# Side-chain replacements in a nanobody against a Myb/SANT-like domain

The target was a Myb/SANT-like domain-containing protein from *Corchorus olitorius*.

Target sequence: MVLWSNDEEQVLLECLLSVPRVGEGYGSGWIQRVESMFNTRVPGKNPGQVGIFCKLRNMKREYGSGHLNNKPLRNIQLLGQLCRSMD

Starting nanobody sequence: DVQLVESGGGLVQPGGSLRLSCAASGRISRDTPMGWFRQAPGKAREFVVAIMGGFGAIDAVSLEGRFTISRDNAKNTVYLQINSLRPEDTAVYYCASSSSDDLSGILTPDFFDYWGQGTLVTVSS

Modelled complex:
Amino acid sequence: MVLWSNDEEQVLLECLLSVPRVGEGYGSGWIQRVESMFNTRVPGKNPGQVGIFCKLRNMKREYGSGHLNNKPLRNIQLLGQLCRSMD
Amino acid sequence: DVQLVESGGGLVQPGGSLRLSCAASGRISRDTPMGWFRQAPGKAREFVVAIMGGFGAIDAVSLEGRFTISRDNAKNTVYLQINSLRPEDTAVYYCASSSSDDLSGILTPDFFDYWGQGTLVTVSS
């Protein structure tokens, strides 16, 4: 399990929210685009596409279950924005 | 508990297109990971593409974006659109789903718990 700081989570959420939604998802090439933006902003972490996918799924589940302990308000707001865009 | 049934395979010419379907029954949700694998004669099953609801697809880079997954939640069906078919795409194509919470293995067959019987795609050479 790779550990993510609150700052790293914030960056990941910002990267994904900057990608326009296409239908029920983010369109072709979305994960490559998010990975590229994330690696630029958080050099050295290198979670990879699967790591990003896993982290996003886990954050979505934490929001839906209310397990938001120790998260900054900004991250909760961004995660809420993301989850609402997914219906 | 989950049954997956692929259809749509057949004989096609190089450069053609084909759409495969995978009808799912049982306990499948919008968030259930689903994917497509393929197996050419004498080779191991190879990852093609997977989708998880709300985000989108992760596809095999080697396939150059020629394979697109989509999902119709009302029909509980996923589709694989295959474009610009080549003879090396000849394989049995398998639909798969997973109940696992740990997505780190999503690119490997071991991650997936349920498999269809497969549908044969033959590209003439």
């Amino acid at each position: 399990m790779v550990l993510w700081s609150n700052d790293e989570e914030q960056v990941l959420l910002e990267c994904l929210l900057s990608v326009p939604r296409v239908g029920e998802g983010y369109g072709s090439g979305w994960i490559q685009r998010v990975e590229s933006m994330f690696n630029t902003r958080v050099p050295g972490k290198n979670p990879g596409q699967v790591g990003i996918f896993c982290k996003l799924r886990n954050m979505k589940r934490e929001y839906g279950s209310g397990h938001l302990n120790n998260k900054p308000l900004r991250n909760i707001q961004l995660l809420g924005q993301l989850c609402r865009s997914m219906d | 508990d989950v049954q997956l049934v692929e259809s749509g395979g057949g004989l096609v010419q190089p450069g053609g297109s084909l759409r495969l379907s995978c009808a799912a029954s049982g306990r499948i949700s919008r968030d259930t990971p689903m994917g497509w694998f393929r197996q050419a004669p004498g080779k191991a099953r190879e990852f093609v593409v997977a989708i998880m609801g709300g985000f989108g697809a992760i596809d095999a880079v080697s396939l150059e974006g020629r394979f697109t997954i989509s999902r119709d939640n009302a029909k509980n069906t996923v589709y694989l659109q295959i474009n610009s078919l080549r003879p090396e795409d000849t394989a049995v194509y398998y639909c798969a789903s997973s109940s696992s919470d740990d997505l780190s293995g999503i690119l490997t067959p071991d991650f997936f718990d349920y498999w269809g019987q497969g549908t044969l795609v033959t590209v003439s050479s």

Every structure described here, and every gain, loss or lack of change in binding, was computed rather than measured.

## Step 1: I58L

Judged against the starting design, which served as the first template, I58L conferred essentially no change in predicted binding. The CDR2 isoleucine lay against F53 on a target helix, and leucine did the same. The two equally sized aliphatic side chains apparently covered the ring about as well, and the replacement was not kept.

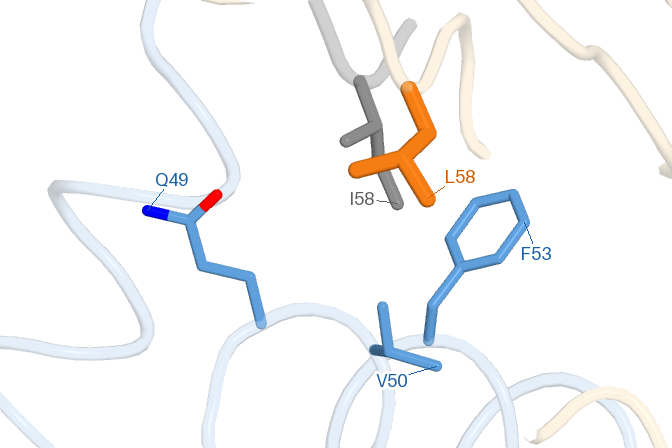
I58L beside target Q49, V50 and F53, with the old side chain in gray, the new one in orange and target residues in blue. The close-ups each come from a single predicted structure, whose polar contacts are dashed; the description keeps to bonds found in a majority of the models.

## Step 2: M52L

Introduced into the same template, M52L was a predicted setback for binding. The CDR2 methionine had rested on target F53 and R57, whereas the leucine variant could not be placed reliably on the target. A shorter, branched side chain may have spanned those residues less easily in this setting. Methionine stayed.

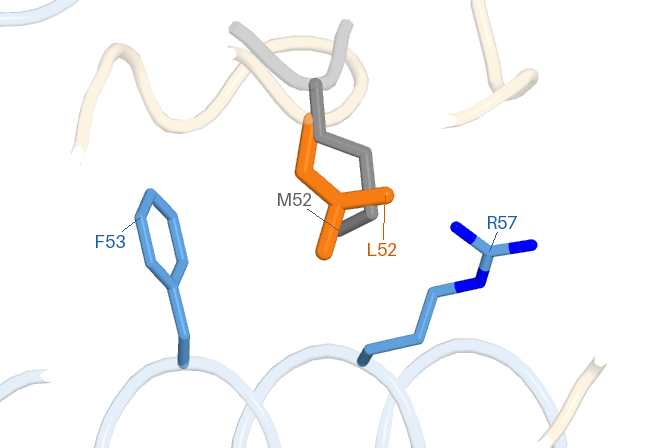
M52L with target F53 and R57.

## Step 3: S104Y

With S104Y, modelled binding suffered. The CDR3 serine only grazed target V50 and C54, and the tyrosine variant gave no dependable structure of the complex. The margin of the interface may have lacked room for an aromatic ring, and the template was left alone.

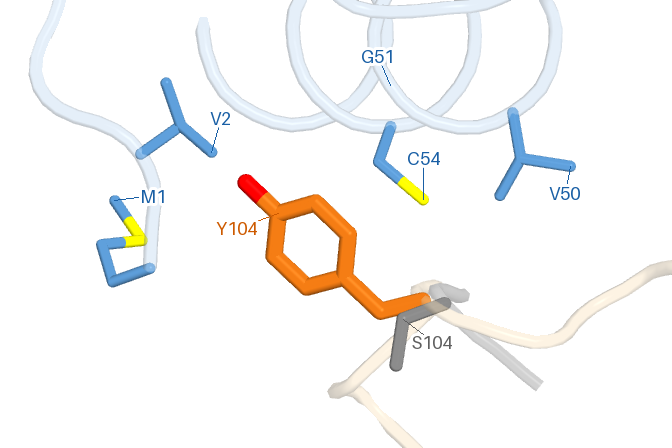
S104Y near target M1, V2, V50, G51 and C54.

## Step 4: P33I/I58L

The predicted affinity of P33I/I58L showed a large improvement over the template. In CDR1, P33 had made no steady target contact, while I33 brushed target R57. Binder L58 now reached target Q49 and V50 as well as F53, although binder F55 lost its packing against target R57.

Since I58L alone had been neutral, the gain appeared to require P33I, by itself or in concert with the leucine. So light a contact hardly explained the effect; removing proline's backbone constraint may have let the loops settle differently. The double variant became the template.

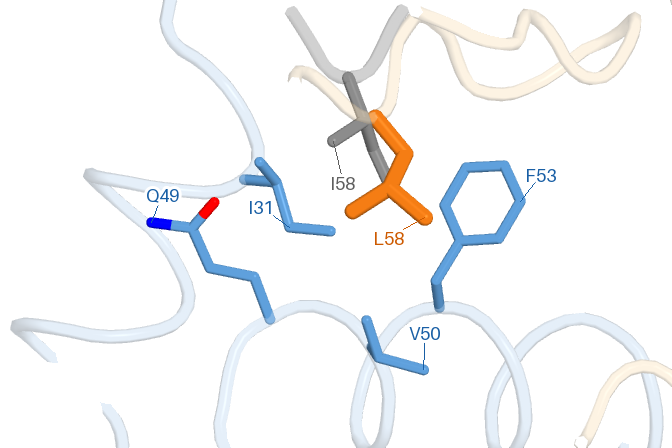
I58L among target I31, Q49, V50 and F53.

## Step 5: S99T

When binding was computed for S99T, the result was approximate parity with the template. The CDR3 serine had lain just within reach of target R57 and R61, and threonine formed a backbone hydrogen bond with R61. Such a bond often merely replaces one to water, which may explain the lack of benefit. Serine was retained.

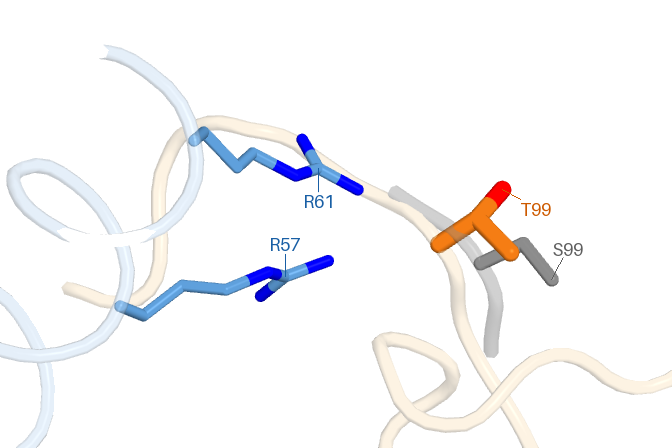
S99T with target R57 and R61.

## Step 6: M52Y

Relative to the template, M52Y conferred diminished predicted binding. Tyrosine preserved the methionine's contacts with target F53 and R57 and added one with K60, so the contacts did not account for the loss. The rigid ring may have fitted with some strain, and it was not carried forward.

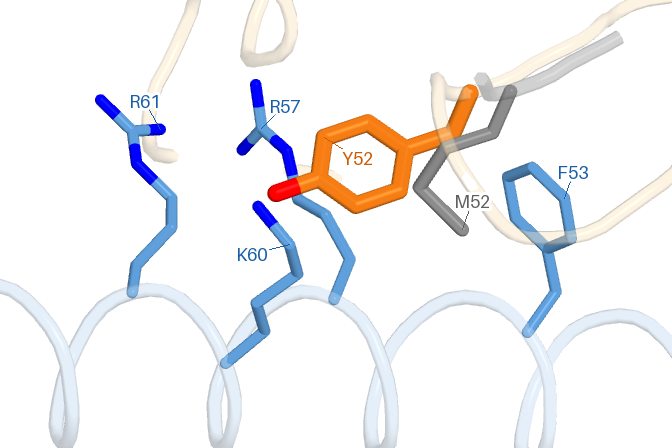
M52Y beside target F53, R57, K60 and R61.

## Step 7: D31A/S100L/D101E

Introduced together, D31A/S100L/D101E were a setback for modelled binding. In CDR1, alanine exchanged the salt bridge between D31 and target K60 for a backbone hydrogen bond to target R57 and contact with R61. In CDR3, L100 preserved a backbone bond to target R57, and E101 maintained the salt bridge to R61 while also lying along it.

Elsewhere, binder I33 reached target F53, and binder G53 gained a backbone bond to target K60. Losing an acid near this basic surface may have outweighed the additions, but no replacement was isolated. None was kept.

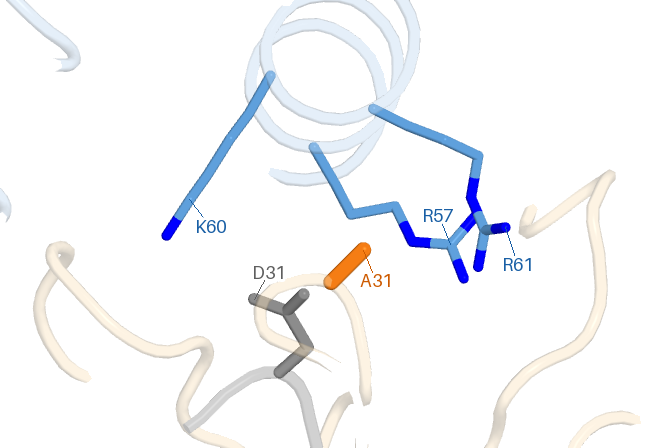
D31A with target R57, K60 and R61.

## Step 8: D31Y/L58F/S100M

With D31Y/L58F/S100M, predicted binding suffered badly. In the template, D31 paired with target K60, L58 fitted against target Q49, V50 and F53, and S100 made a backbone hydrogen bond to target R57. No trustworthy arrangement emerged for the variant. Lost charge and added bulk were both plausible causes, and all three replacements were dropped.

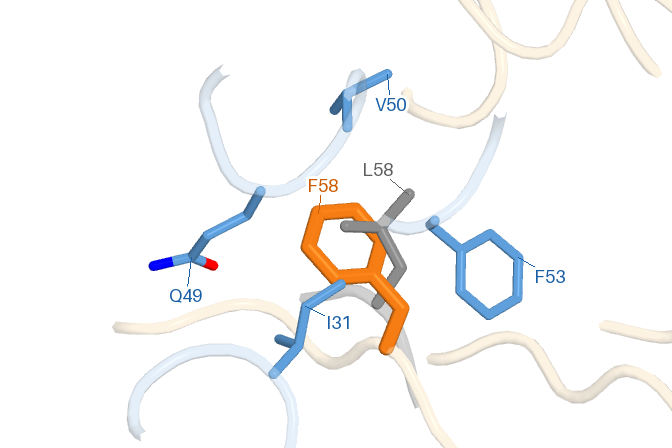
L58F among target I31, Q49, V50 and F53.

## Step 9: M52L/G54W/L107Y

The computed affinity of M52L/G54W/L107Y marked an improvement over the template. In CDR2, G54 had made a backbone hydrogen bond to target R21; tryptophan instead lay against target K60 and M86, whose long side chains offered nonpolar surface to its broad ring. Binder L52 held target F53 but no longer R57, and Y107 in CDR3 touched target V50 as leucine had.

Nearby, binder I33 gained target F53, binder F55 traded target K60 for Y26, and binder D31 lost its bridge to K60. Binder R30 moved its hydrogen bond from the backbone of target M86 to that of E24. The tryptophan was a plausible contributor, particularly as M52L alone had hurt an earlier template, but the credit belonged to the set. It became the new template.

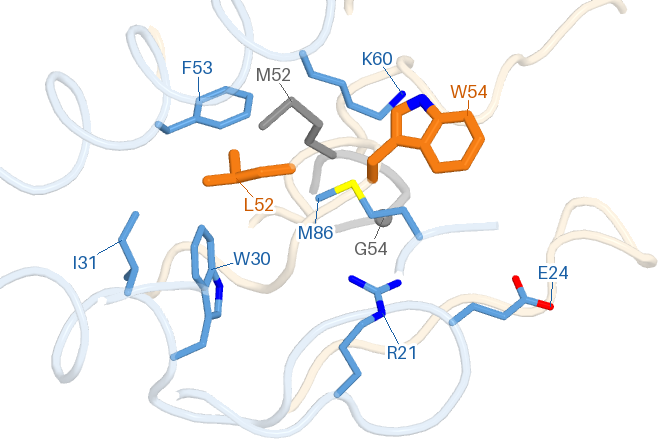
G54W and M52L with target R21, E24, W30, I31, F53, K60 and M86.

## Step 10: L52R/F55M/G56V

For L52R/F55M/G56V, computed binding showed a large loss relative to the template. Binder F55 had nestled among target L16, Y26, W30, F53, L56, R57 and M86, with a hydrogen bond between its backbone and that of Y26. Binder L52 had touched target F53, and G56 had skimmed target Y26 and W30.

The variant's position on the target was uncertain. Removing the ring from its pocket, bringing arginine toward a basic helix and enlarging the glycine could each have done harm. The template stood.

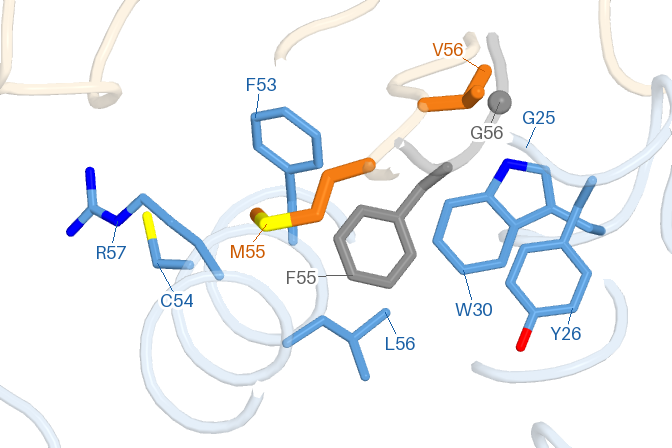
F55M and G56V near target Y26, W30, F53, L56 and R57.

## Step 11: W54F

Judged against the template, W54F conferred greatly diminished predicted binding. Tryptophan had covered target K60 and M86, and with phenylalanine no convincing complex was obtained. Aromatic character alone seemed insufficient, suggesting that the size or shape of the indole mattered. Tryptophan stayed.

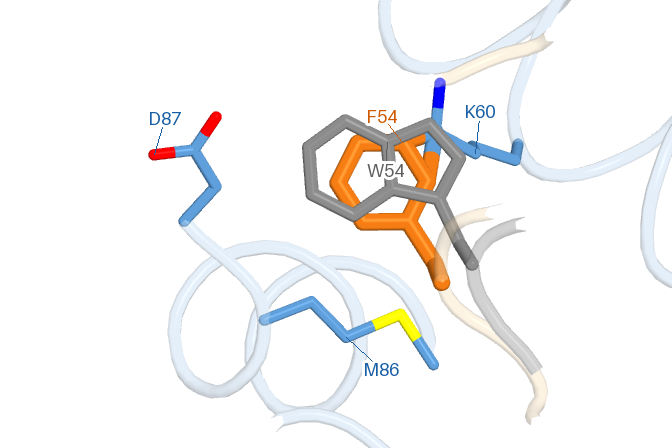
W54F beside target K60, M86 and D87.

## Step 12: I33L/F55S

In this binder, I33L/F55S was a severe setback for expected binding. Binder I33 had leaned on target F53, and F55 had filled the pocket lined by target L16, Y26, W30, L56 and their neighbours. The variant could not be positioned with confidence. A small polar serine would probably have left that pocket empty, though a cost from I33L could not be excluded. Neither was kept.

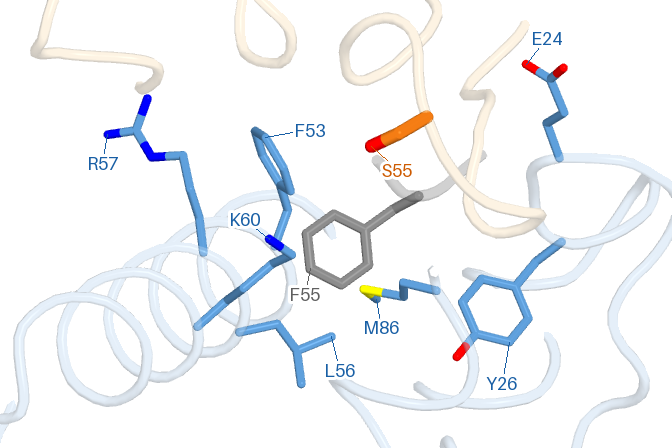
F55S, overlaid on the template's pose, with target Y26, F53, L56, R57, K60 and M86.

## Step 13: D31Q/D101T/L103M

With D31Q/D101T/L103M, modelled binding suffered heavily. Binder D31 had formed a salt bridge with target R61, and D101 had bridged both R57 and R61, besides making a backbone bond to R57. Binder L103 had lain across target F53, C54 and R57. The variant's contacts could not be established. Removing two acids facing arginines was a likely cost, inseparable here from that of the methionine, and the template was unchanged.

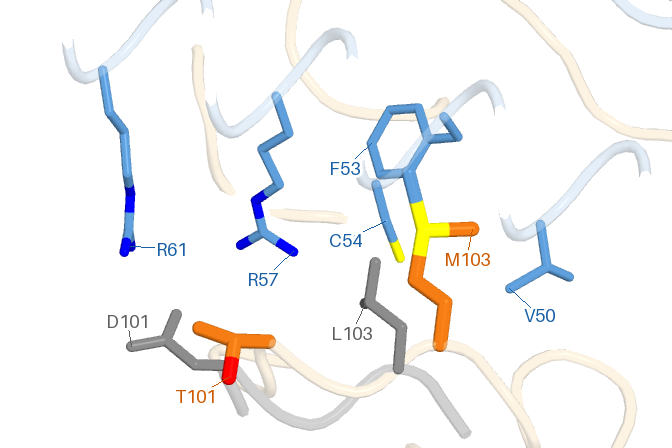
L103M and D101T with target V50, F53, C54, R57 and R61.

## Step 14: G56S

The predicted affinity of G56S showed a steep decline from the template. This CDR2 glycine made only glancing contact with target Y26 and W30, yet serine left the complex without a reliable geometry. Glycine may have allowed a backbone turn or close approach that seated the neighbouring binder F55. It was retained.

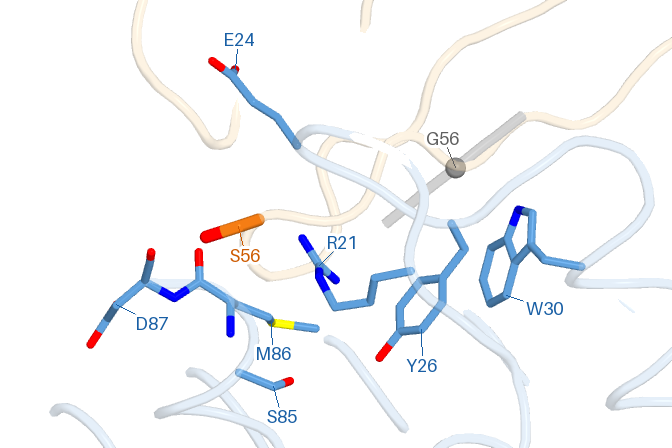
G56S, overlaid on the template's pose, near target R21, E24, Y26, W30 and M86.

## Step 15: L52D

When binding was computed for L52D, the result was a gain over the template. Aspartate kept the leucine's contact with target F53 and added a salt bridge to R57, a pairing that methionine, leucine and tyrosine could not offer.

Binder D31 gained a backbone bond to target R57, binder I33 came against the same arginine, and binder F55 regained target K60. In exchange, the bridges from binder D31 to target R61 and from binder D101 to target R57 disappeared, as did the bond from binder R30 to target E24. Position 52 seemed a favourable place from which to balance the arginine's charge, and this variant became the template.

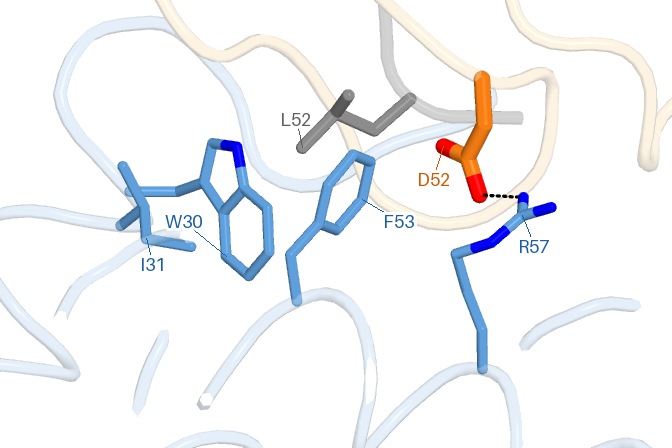
L52D with target W30, I31, F53 and R57.

## Step 16: G53A/L58M/L103R

Compared with the template, G53A/L58M/L103R conferred much weaker predicted binding. Binder A53, like glycine, scarcely met target E24. Binder M58 held target F53 but exchanged I31 and Q49 for W30. Binder R103 kept target C54, lost F53 and brought positive charge close to R57 and R61.

Although binder I106 gained target F53, binder F55 lost both its backbone bond to target Y26 and its contact with K60. Charge repulsion and a disturbed CDR2 may both have contributed, and the set was discarded.

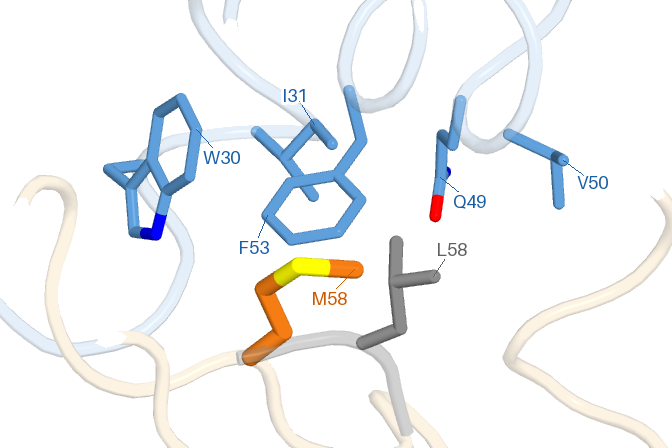
L58M among target W30, I31, Q49, V50 and F53.

## Step 17: D52V/L58Y

Introduced into the template, D52V/L58Y was a major predicted setback. Binder D52 had touched target F53 and paired with R57, while binder L58 had fitted among target I31, Q49 and F53. No well-defined complex resulted. Valine could not form the salt bridge, and tyrosine may have been too bulky, although aromatic residues at position 58 were never tested alone. Neither replacement was adopted.

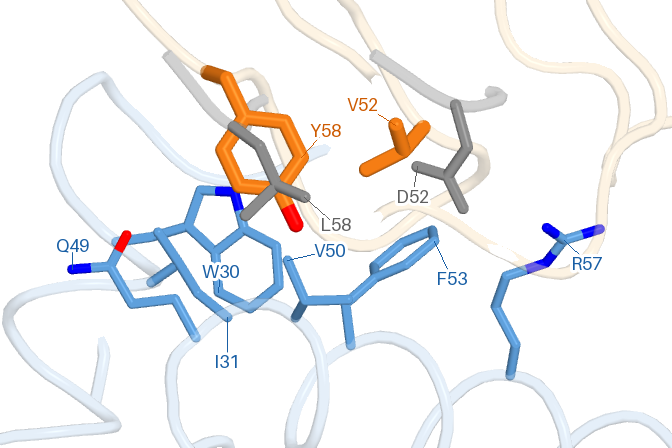
L58Y and D52V with target W30, I31, Q49, V50, F53 and R57.

## Step 18: G56D/D101Y

With G56D/D101Y, computed binding suffered greatly. Where G56 had lightly met target W30 and F53, aspartate contacted F53, L56 and R57 and formed a salt bridge with K60. Binder Y101 lost the aspartate's bridge to target R61 and found no steady partner.

The nanobody also shifted. Its D31 and W54 gained interactions with the target's K60 and R61 region, but its F55 lost target L16 and the backbone bond to Y26. The new contacts apparently came at the expense of better ones, and the template was kept.

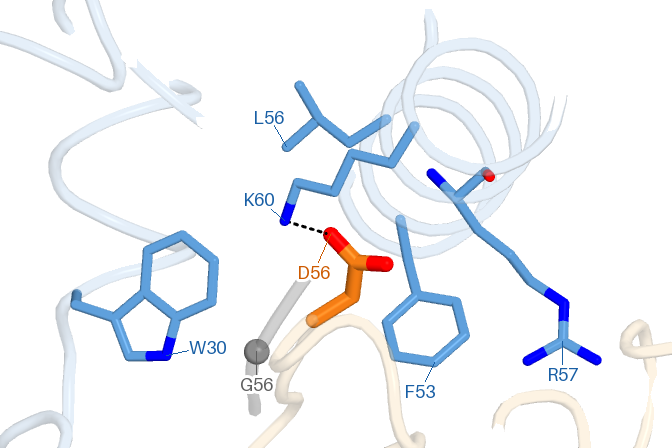
G56D, with the earlier binder overlaid on the variant's pose, beside target W30, F53, L56, R57 and K60.

## The resulting design

The best design was the template from step 15, carrying P33I/M52D/G54W/I58L/L107Y. It was predicted to bind far better than the starting nanobody, and its interface was modelled with confidence.

Final sequence: DVQLVESGGGLVQPGGSLRLSCAASGRISRDTIMGWFRQAPGKAREFVVAIDGWFGALDAVSLEGRFTISRDNAKNTVYLQINSLRPEDTAVYYCASSSSDDLSGIYTPDFFDYWGQGTLVTVSS

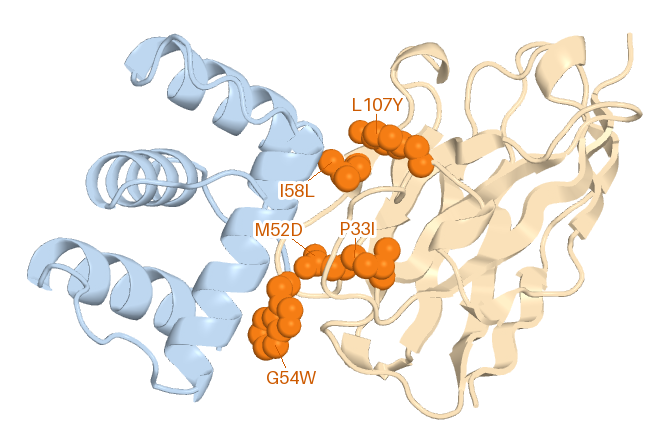
The whole final complex, with the target in pale blue, the binder in pale orange and side chains that differ from the start as orange spheres.

## What the target asked of a binder

The predictions favoured an interface centred on CDR2, with F55 in the target's largely hydrophobic pocket, tryptophan at 54 over target K60 and M86, and glycine at 56. Backbone bonds from binder F55 and A57 to target Y26 and W30 accompanied this arrangement. Aliphatic side chains at binder 33, 58 and 103 surrounded target F53, while binder I106 and Y107 covered target V50. The target's basic helix favoured acids, with binder D52 facing R57 and binder D101 facing R61.

The predictions argued most directly against a smaller ring at binder 54, serine in place of G56, and tyrosine at 52 or 104. On the weaker evidence of combined replacements, they also disfavoured replacing F55, putting other side chains at 56 or aromatic rings at 58, removing the acids at 31, 52 and 101, and placing arginine at 52 or 103, near the target's own positive charges.